How does an antibody hold a surface where oily and charged side chains sit side by side? This site on an HxlR family transcriptional regulator from Euryarchaeota mixes leucines and a tyrosine with glutamates and arginines, so a charge that attracts one residue may repel its neighbour. All structures and outcomes here come from prediction, and real molecules may behave differently.

The target sequence: MKNHCKDACLCPITGIIDVVAKKWSVCIVSLLGSYECMRFNEIKRELTGISPKSLSDRLRELHREGLIHKKVYAEVPLRVEYSLTEDGRCLFEALKPLMEWVTERRSTT

The starting antibody's variable domains: VH: EVQLQQSGAELVKPGASVKLSCKASGYTFTNHNMHWVKQRPGRGLEWIGRILIVLNMIKYNEKFKSKATLTVDKPSSTAYMQLSSLTSEDSAVYYCARFNFYPINALDYWGQGTTLTVSS VL: QAVVTQESALTTSPGETVTLTCRSSTGAVTDDDDPNWVQEKPDHLFTGLIGGTSNRVPGVPARFSGSLIGNKAALTITGAQTEDEAIYFCALQDDKGIVFGGGTKLTVL

The predicted pose of the binder on its target:
């Protein structure tokens, strides 16, 4: 018999929670959901305090999970744009209540 | 149609504080940044800062970091800028301007400006 | 601490082509500087013209175009009209924020 009390604190959704729970991932999804499409340096400028490595790692993870598009244009210099996939947009919509709760919590404390 | 309606002219004394408003309409408020810009005659335009409304993240021009405080009220689609410890150097016209990332990457719509006069 | 430099004044005639330029003290202007052009008409009427180097804001007449020329951002008015008499500001963006140029007063005689 599986001990359900032993497993009660575990999230039943793995993989994607590991990506979404990382610092900056929620911010990146929220930016791309609000602003549609952004280049790497635009995202970096808007997310004050993010390192280039952290941004690159988060974008790679989000892309691997099918949450963002990476579009490369053969230009000089090379132009790379990021946007949400349909799944990424669903995640963005799902995050809105959380962001509202966070905002409300700060207002009352 | 996109509109940015700013609050009316202010006449204030040195040392006081003032809170300027910018009411947005005609678009989804959280989908764009709001910027604030100062204009003095012969001095051109100075960028004060911006608020990334979706994340409530603020970036200030270092020159204005101790002078200006940027806030928003999402339910009313209104951006605010409070200016503190006013001096004659703060007498200017102040604008809010919307930044549209994709596909334009532009400060596309501007408010009509609010004239602030600081006089003794 | 970039300094953004524009011509202080230019004079043109109706039907002529005129080009305004925008230089950065820190080096060549690129797309990553997010060049913007803004028009000021009397009294304090500001209108965005161009963003992202060359993207025309909807509703802006087609005679306005933006580009990069010789390490500078450029605003070209092809077939200037008398109502184009105005002050034109460029803006460049970096990690510290936006820096405006001093503005170019365009006179159309």
């Amino acid at each position: 018999m599986k001990n359900h009390c032993k497993d009660a604190c575990l999230c039943p959704i793995t993989g994607i929670i590991d990506v979404v729970a990382k610092k900056w991932s929620v911010c990146i999804v929220s930016l791309l959901g609000s602003y549609e499409c952004m280049r790497f340096n635009e995202i970096k400028r808007e997310l004050t305090g993010i390192s280039p490595k952290s941004l690159s790692d988060r974008l790679r993870e989000l892309h691997r999970e099918g949450l963002i598009h990476k579009k490369v244009y053969a230009e000089v210099p090379l132009r790379v744009e990021y946007s949400l996939t349909e799944d990424g947009r669903c995640l963005f919509e799902a995050l809105k209540p959380l962001m509202e709760w966070v905002t409300e919590r700060r207002s009352t404390t | 149609e996109v509109q940015l309606q700013q609050s009316g002219a202010e006449l204030v004394k040195p040392g006081a504080s003032v809170k300027l408003s910018c009411k947005a309409s005609g678009y989804t408020f959280t989908n764009h940044n709001m910027h604030w810009v100062k204009q003095r005659p012969g001095r051109g335009l100075e960028w004060i800062g911006r608020i990334l409304i979706v994340l409530n993240m603020i970036k200030y021009n270092e020159k204005f970091k101790s002078k200006a405080t940027l806030t928003v009220d999402k339910p009313s689609s209104t951006a605010y800028m409070q200016l503190s410890s006013l001096t004659s150097e703060d007498s200017a016209v102040y604008y809010c301007a919307r930044f549209n990332f994709y596909p334009i990457n532009a400060l596309d719509y501007w408010g009509q400006g609010t004239t602030l006069t600081v006089s003794s | 601490q970039a300094v953004v430099t524009q011509e202080s004044a230019l004079t043109t005639s109706p039907g002529e082509t005129v080009t305004l330029t925008c230089r950065s003290s820190t080096g060549a202007v690129t797309d990553d500087d997010d060049p913007n052009w803004v028009q000021e008409k009397p009294d304090h009427l500001f209108t965005g013209l161009i963003g992202g180097t060359s993207n025309r804001v909807p509703g802006v007449p087609a005679r306005f175009s933006g580009s990069l020329i010789g390490n500078k951002a450029a605003l070209t008015i092809t077939g200037a009209q008398t109502e184009d008499e105005a002050i034109y500001f460029c803006a460049l963006q970096d990690d510290k924020g936006i820096v405006f140029g001093g503005g170019t007063k365009l006179t159309v005689l």

HC and LC mark the antibody's heavy and light chain residues, numbered sequentially along each chain. Every design is built from, and compared with, the best so far, called the incumbent.

What happens when the HC takes L to I at position 55, N to D at 56 and F to H at 101? The design is predicted to diminish binding. HC L55 originally rests on target C27, S30 and L31, N56 grazes target R106, and F101 covers target Y35, M38 and E46. The variant has no reliable pose, so the cause stays open and the starting design remains the incumbent.

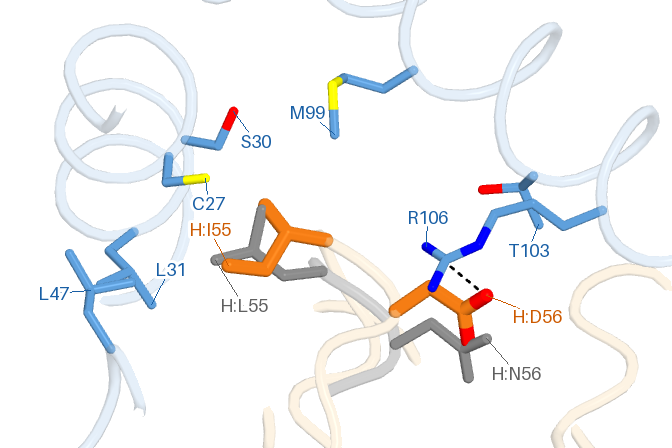
HC L to I at 55 and N to D at 56 near target C27, L31 and R106, with old side chains gray, new ones orange and target residues blue. Only one of the repeated predictions is pictured each time, with dashes for its possible hydrogen bonds; the text counts only contacts that most of the models share.

How about HC R to G at position 50 and L to E at 55, with LC D to S at 94? A large loss is predicted, with no dependable pose. HC R50 forms a salt bridge with target E46 and hydrogen bonds to its backbone, which glycine cannot do. Glutamate at 55 would bring charge to a mostly oily patch, while LC D94 only brushes target R45. Either HC mutation could plausibly be responsible.

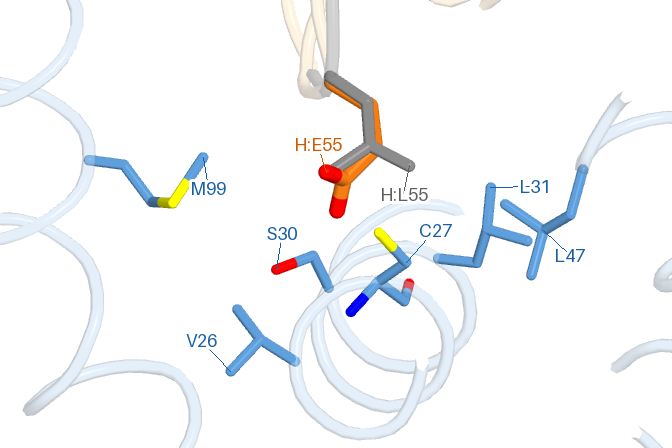
HC L to E at 55, overlaid on the earlier pose, near target C27, S30 and L31.

What does HC F to G at position 101 do alone? It is predicted to destabilize the complex severely, and the antibody cannot be placed with confidence. Glycine removes the ring lying against target Y35, M38 and E46, and may also loosen CDR-H3. This position appears to need a side chain that fills the space.

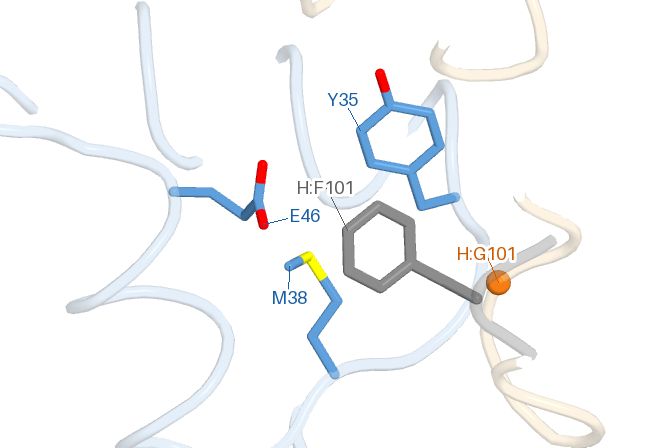
HC F to G at 101, overlaid on the earlier pose, with target Y35, M38 and E46.

Where do HC K to L at position 59, HC N to H at 105 and LC Q to F at 93 lead? To a predicted gain, and all three enter the new incumbent. HC 59 gives up a hydrogen bond to the backbone of target R45 and now just skims target T48. HC H105 keeps the hydrogen bond to target E42 and adds packing there. LC F93 lies against R45 as glutamine did, and an aromatic face generally suits arginine's flat guanidinium group. This design cannot separate their contributions.

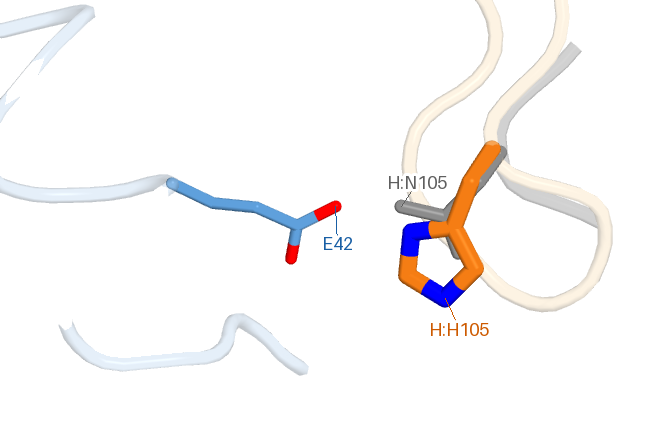
HC N to H at 105 beside target E42.

What follows from LC F to E at position 93, in CDR-L3? Binding is predicted to diminish. The glutamate still packs against target R45 and adds a salt bridge, but it also sits near the negative target E46, and HC V54 loses contact with target Y35. Repulsion and the missing ring probably outweigh the new ion pair, so F stays.

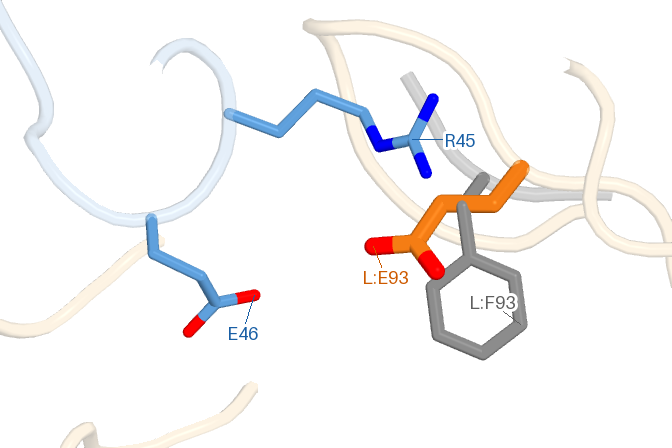
LC F to E at 93 with target R45 and E46.

Does HC F to V at position 99 matter? Predicted binding is essentially unchanged, and the incumbent stands. The phenylalanine hardly reaches target R45, and valine makes no lasting contact. Elsewhere, HC N31 settles against target S34 as HC V54 leaves target Y35. Position 99 seems peripheral.

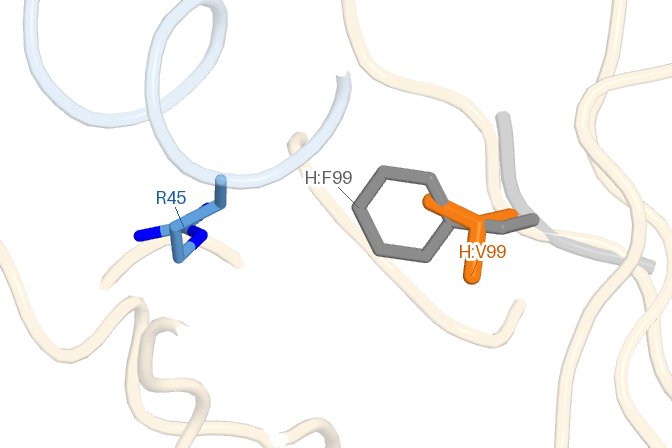
HC F to V at 99 near target R45.

And HC R to K at position 50 and V to S at 54, plus LC F to D at 93? These are predicted to destabilize the complex greatly, leaving no trustworthy pose. In the incumbent, HC R50 pairs with target E46 and hydrogen bonds to target T48 and the backbone of R45 and E46, a network lysine is unlikely to reproduce. Serine offers less to pack against target S34 and Y35, and aspartate removes the ring from R45. Any of these could contribute.

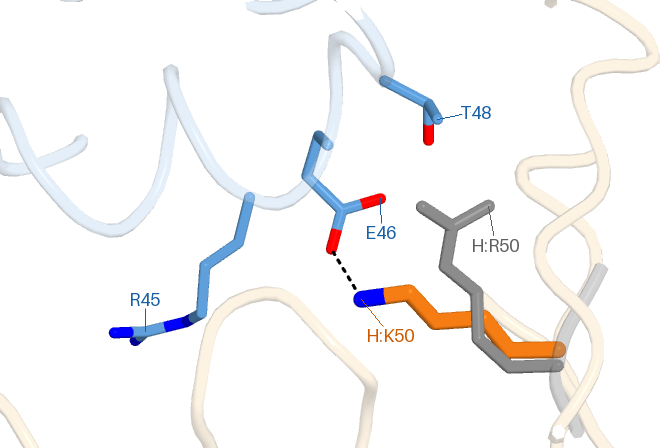
HC R to K at 50 with target R45, E46 and T48.

What comes of HC F to H at position 101 with I to D at 104, both in CDR-H3? The pair is predicted to stabilize the complex and is carried forward. HC H101 loses contact with target M38 but still packs against Y35 and E46, and now hydrogen bonds to E46. A polar ring plausibly suits this border between aromatic and acidic residues. HC 104 has no stable target contact before or after, though it may act indirectly. Histidine also appeared in the first design, whose loss may therefore stem from its other mutations.

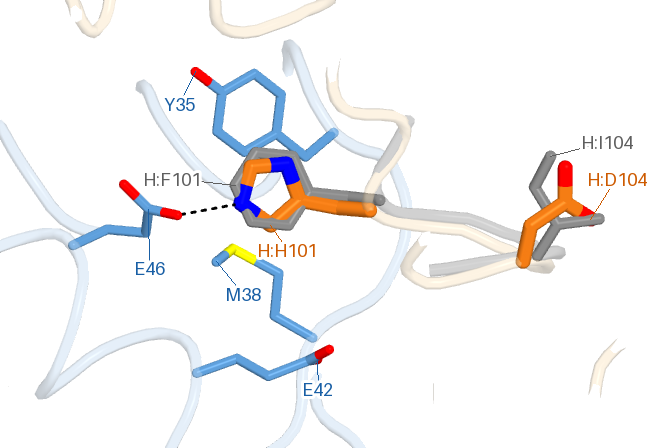
HC F to H at 101 and I to D at 104 near target Y35, M38, E42 and E46.

What about HC N to A at position 33, in CDR-H1? This is predicted to boost binding, and the alanine joins the incumbent. The asparagine hydrogen bonded to target Y35 and E46 in the starting design, whereas alanine only grazes Y35, and HC L52 also loses contact with target L31. These losses do not explain the gain. Perhaps E46, already served by HC R50 and H101, benefits from less crowding.

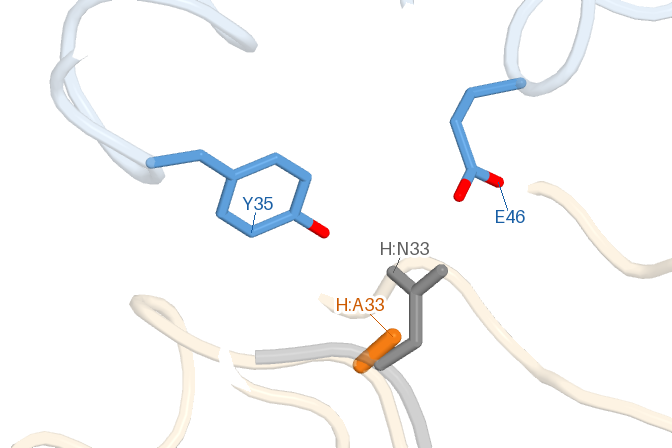
HC N to A at 33 with target Y35 and E46.

How does the design fare with HC L to I at position 55, HC Y to R at 102 and LC F to W at 93? The predicted loss is large, despite added contacts. HC I55 reaches target M99 as well as C27 and L31, and LC W93 stays on target R45. HC R102 keeps contact with target C37, leaves E36 and forms salt bridges with E42 and E81. But it also approaches target R39, whose salt bridges to LC D32 and D34 disappear. That disruption is a plausible cause, though no mutation is isolated.

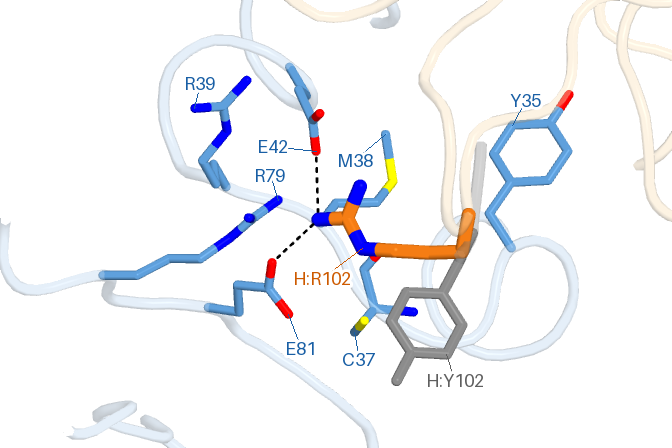
HC Y to R at 102 among target C37, R39, E42 and E81.

What if HC H to F at position 101 accompanies LC F to E at 93? Predicted binding falls sharply, and no convincing pose emerges. Phenylalanine cannot keep histidine's hydrogen bond to target E46, and glutamate replaces the ring on target R45. The LC mutation was already unfavourable alone, so the HC mutation's share is uncertain.

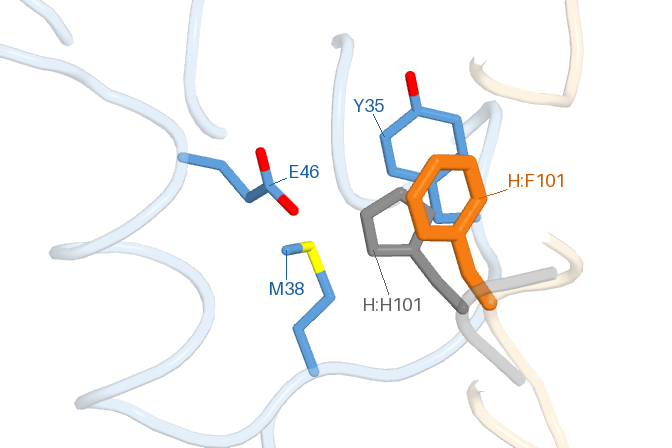
HC H to F at 101, overlaid on the earlier pose, with target Y35, M38 and E46.

What is the effect of HC M to I at position 57 with LC D to N at 95? The complex is predicted to be destabilized. Methionine packs against target L47, while the shorter, branched isoleucine scarcely reaches L47 or E46. LC 95 makes only glancing contact either way, although its charge is lost. Reduced packing at 57 is a reasonable suspect.

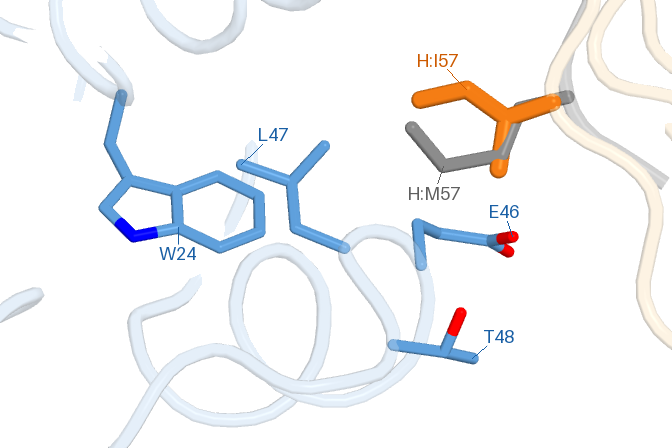
HC M to I at 57 near target E46, L47 and T48.

What does reverting HC H to N at position 105 do? The prediction is about level, and histidine is retained. Both side chains hydrogen bond to target E42, so either seems adequate. This suggests that the earlier three-mutation gain owes more to HC L59 or LC F93, although the background has since changed.

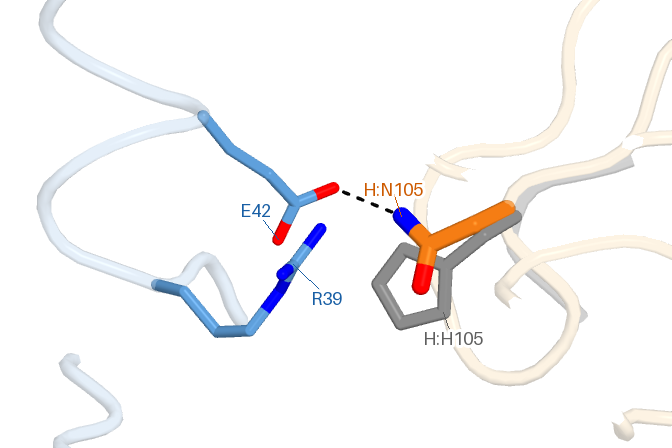
HC H to N at 105 near target R39 and E42.

How do HC I to T at position 53 and LC D to F at 95 play out? They bring a predicted loss. Before and after, HC 53 only brushes target Y35 and LC 95 only brushes target R45, so the contacts offer no explanation. Altered loop shape or the lost negative charge might matter.

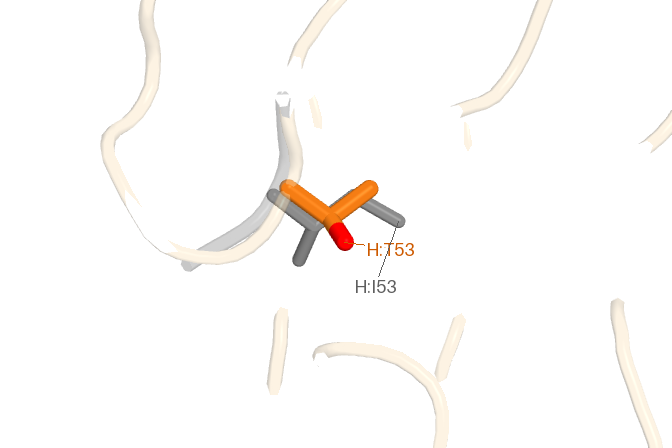
HC I to T at 53, with no target residue close enough to be drawn.

What does HC N to Y at position 31 bring? There is no appreciable predicted change, so asparagine stays. Tyrosine packs against target S34, where asparagine only skims S34 and Y35. Extra contact at this apparent edge of the site seems to be worth little.

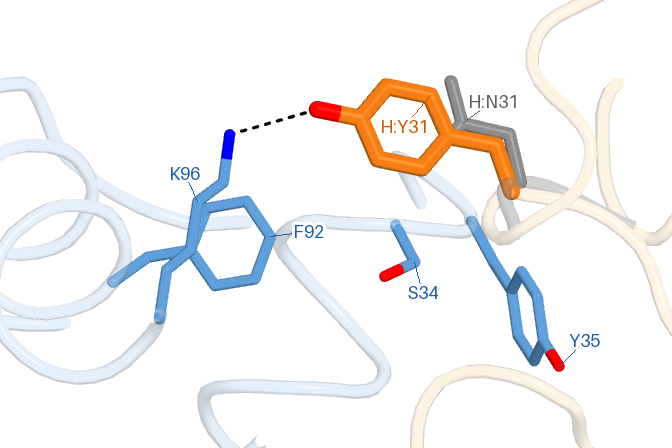
HC N to Y at 31 near target S34 and Y35.

Now consider HC Y to V at position 102 with LC D to R at 34: what results? A steep loss is predicted, without a reliable pose. Valine removes the ring lying on target E36 and C37. LC D34, though close to target E42, forms salt bridges with target R39 and R45, so arginine would likely turn that attraction into repulsion. Both mutations may contribute.

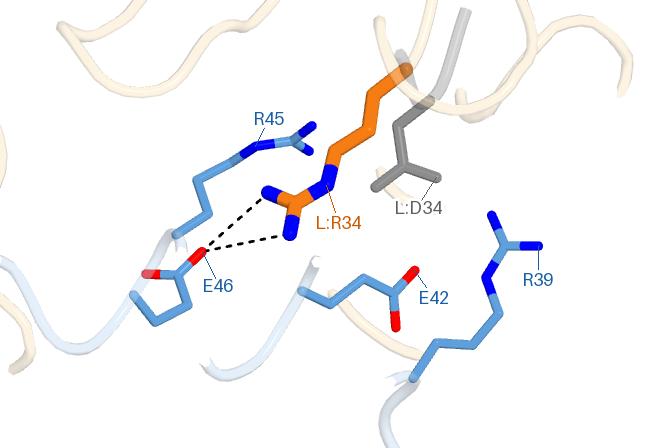
LC D to R at 34 with target R39, E42, R45 and E46.

What happens with HC M to T at position 57 and Y to I at 102? They are predicted to diminish binding greatly, and the pose becomes uncertain. Short, branched side chains replace the methionine on target L47 and the tyrosine on target E36 and C37. Lost reach and surface would fit the other results at these positions, though neither is tested alone.

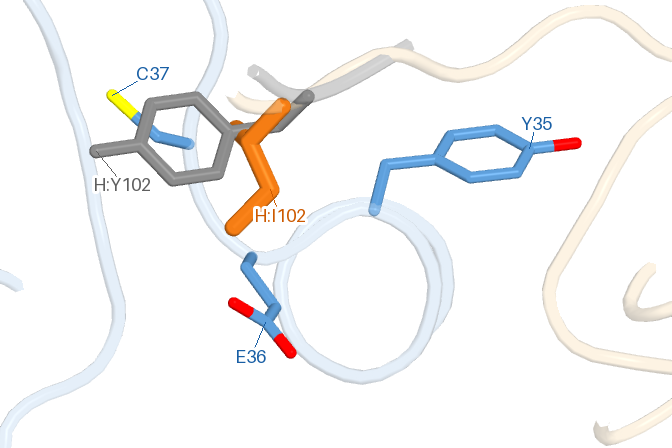
HC Y to I at 102 near target Y35, E36 and C37.

The best design overall is the incumbent established by N to A at HC position 33. It also carries HC K to L at 59, F to H at 101, I to D at 104 and N to H at 105, plus LC Q to F at 93. Its interface is modelled with confidence, and its predicted gain over the start is large.

The final sequence: VH: EVQLQQSGAELVKPGASVKLSCKASGYTFTNHAMHWVKQRPGRGLEWIGRILIVLNMILYNEKFKSKATLTVDKPSSTAYMQLSSLTSEDSAVYYCARFNHYPDHALDYWGQGTTLTVSS VL: QAVVTQESALTTSPGETVTLTCRSSTGAVTDDDDPNWVQEKPDHLFTGLIGGTSNRVPGVPARFSGSLIGNKAALTITGAQTEDEAIYFCALFDDKGIVFGGGTKLTVL

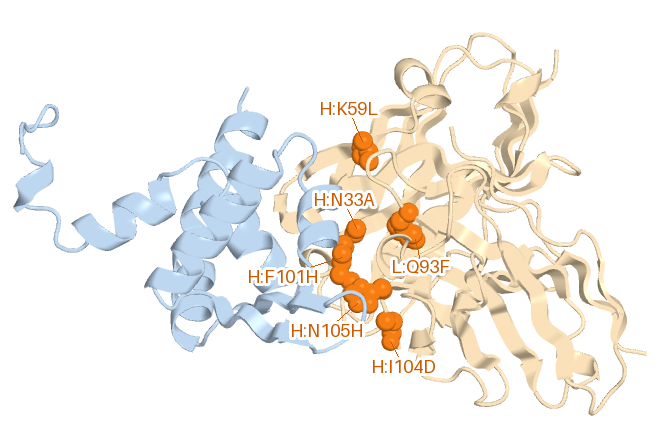
The whole final complex, with the target pale blue, the antibody pale orange and side chains that differ from the start as orange spheres.

So what does this target want? Around target E46 and Y35, the predictions favor arginine at HC 50, a ring at HC 101, probably histidine, and a small alanine at HC 33. Target E42 accepts either histidine or asparagine at HC 105. The best design keeps oily side chains at HC 52, 54, 55 and 57, with leucine on target C27 and L31 and methionine on L47, while tyrosine at HC 102 covers target E36 and C37. Target R39 and R45 are met by aspartates at LC 32 and 34 and phenylalanine at LC 93.

The predictions argue against glycine at HC 101 and an acid at LC 93. Less directly, since these mutations come in groups, they discourage replacing HC R50, shortening HC 57 or 102, and placing positive charge near target R39. Throughout, they favor side chains that suit all their neighbours over those that simply add a salt bridge.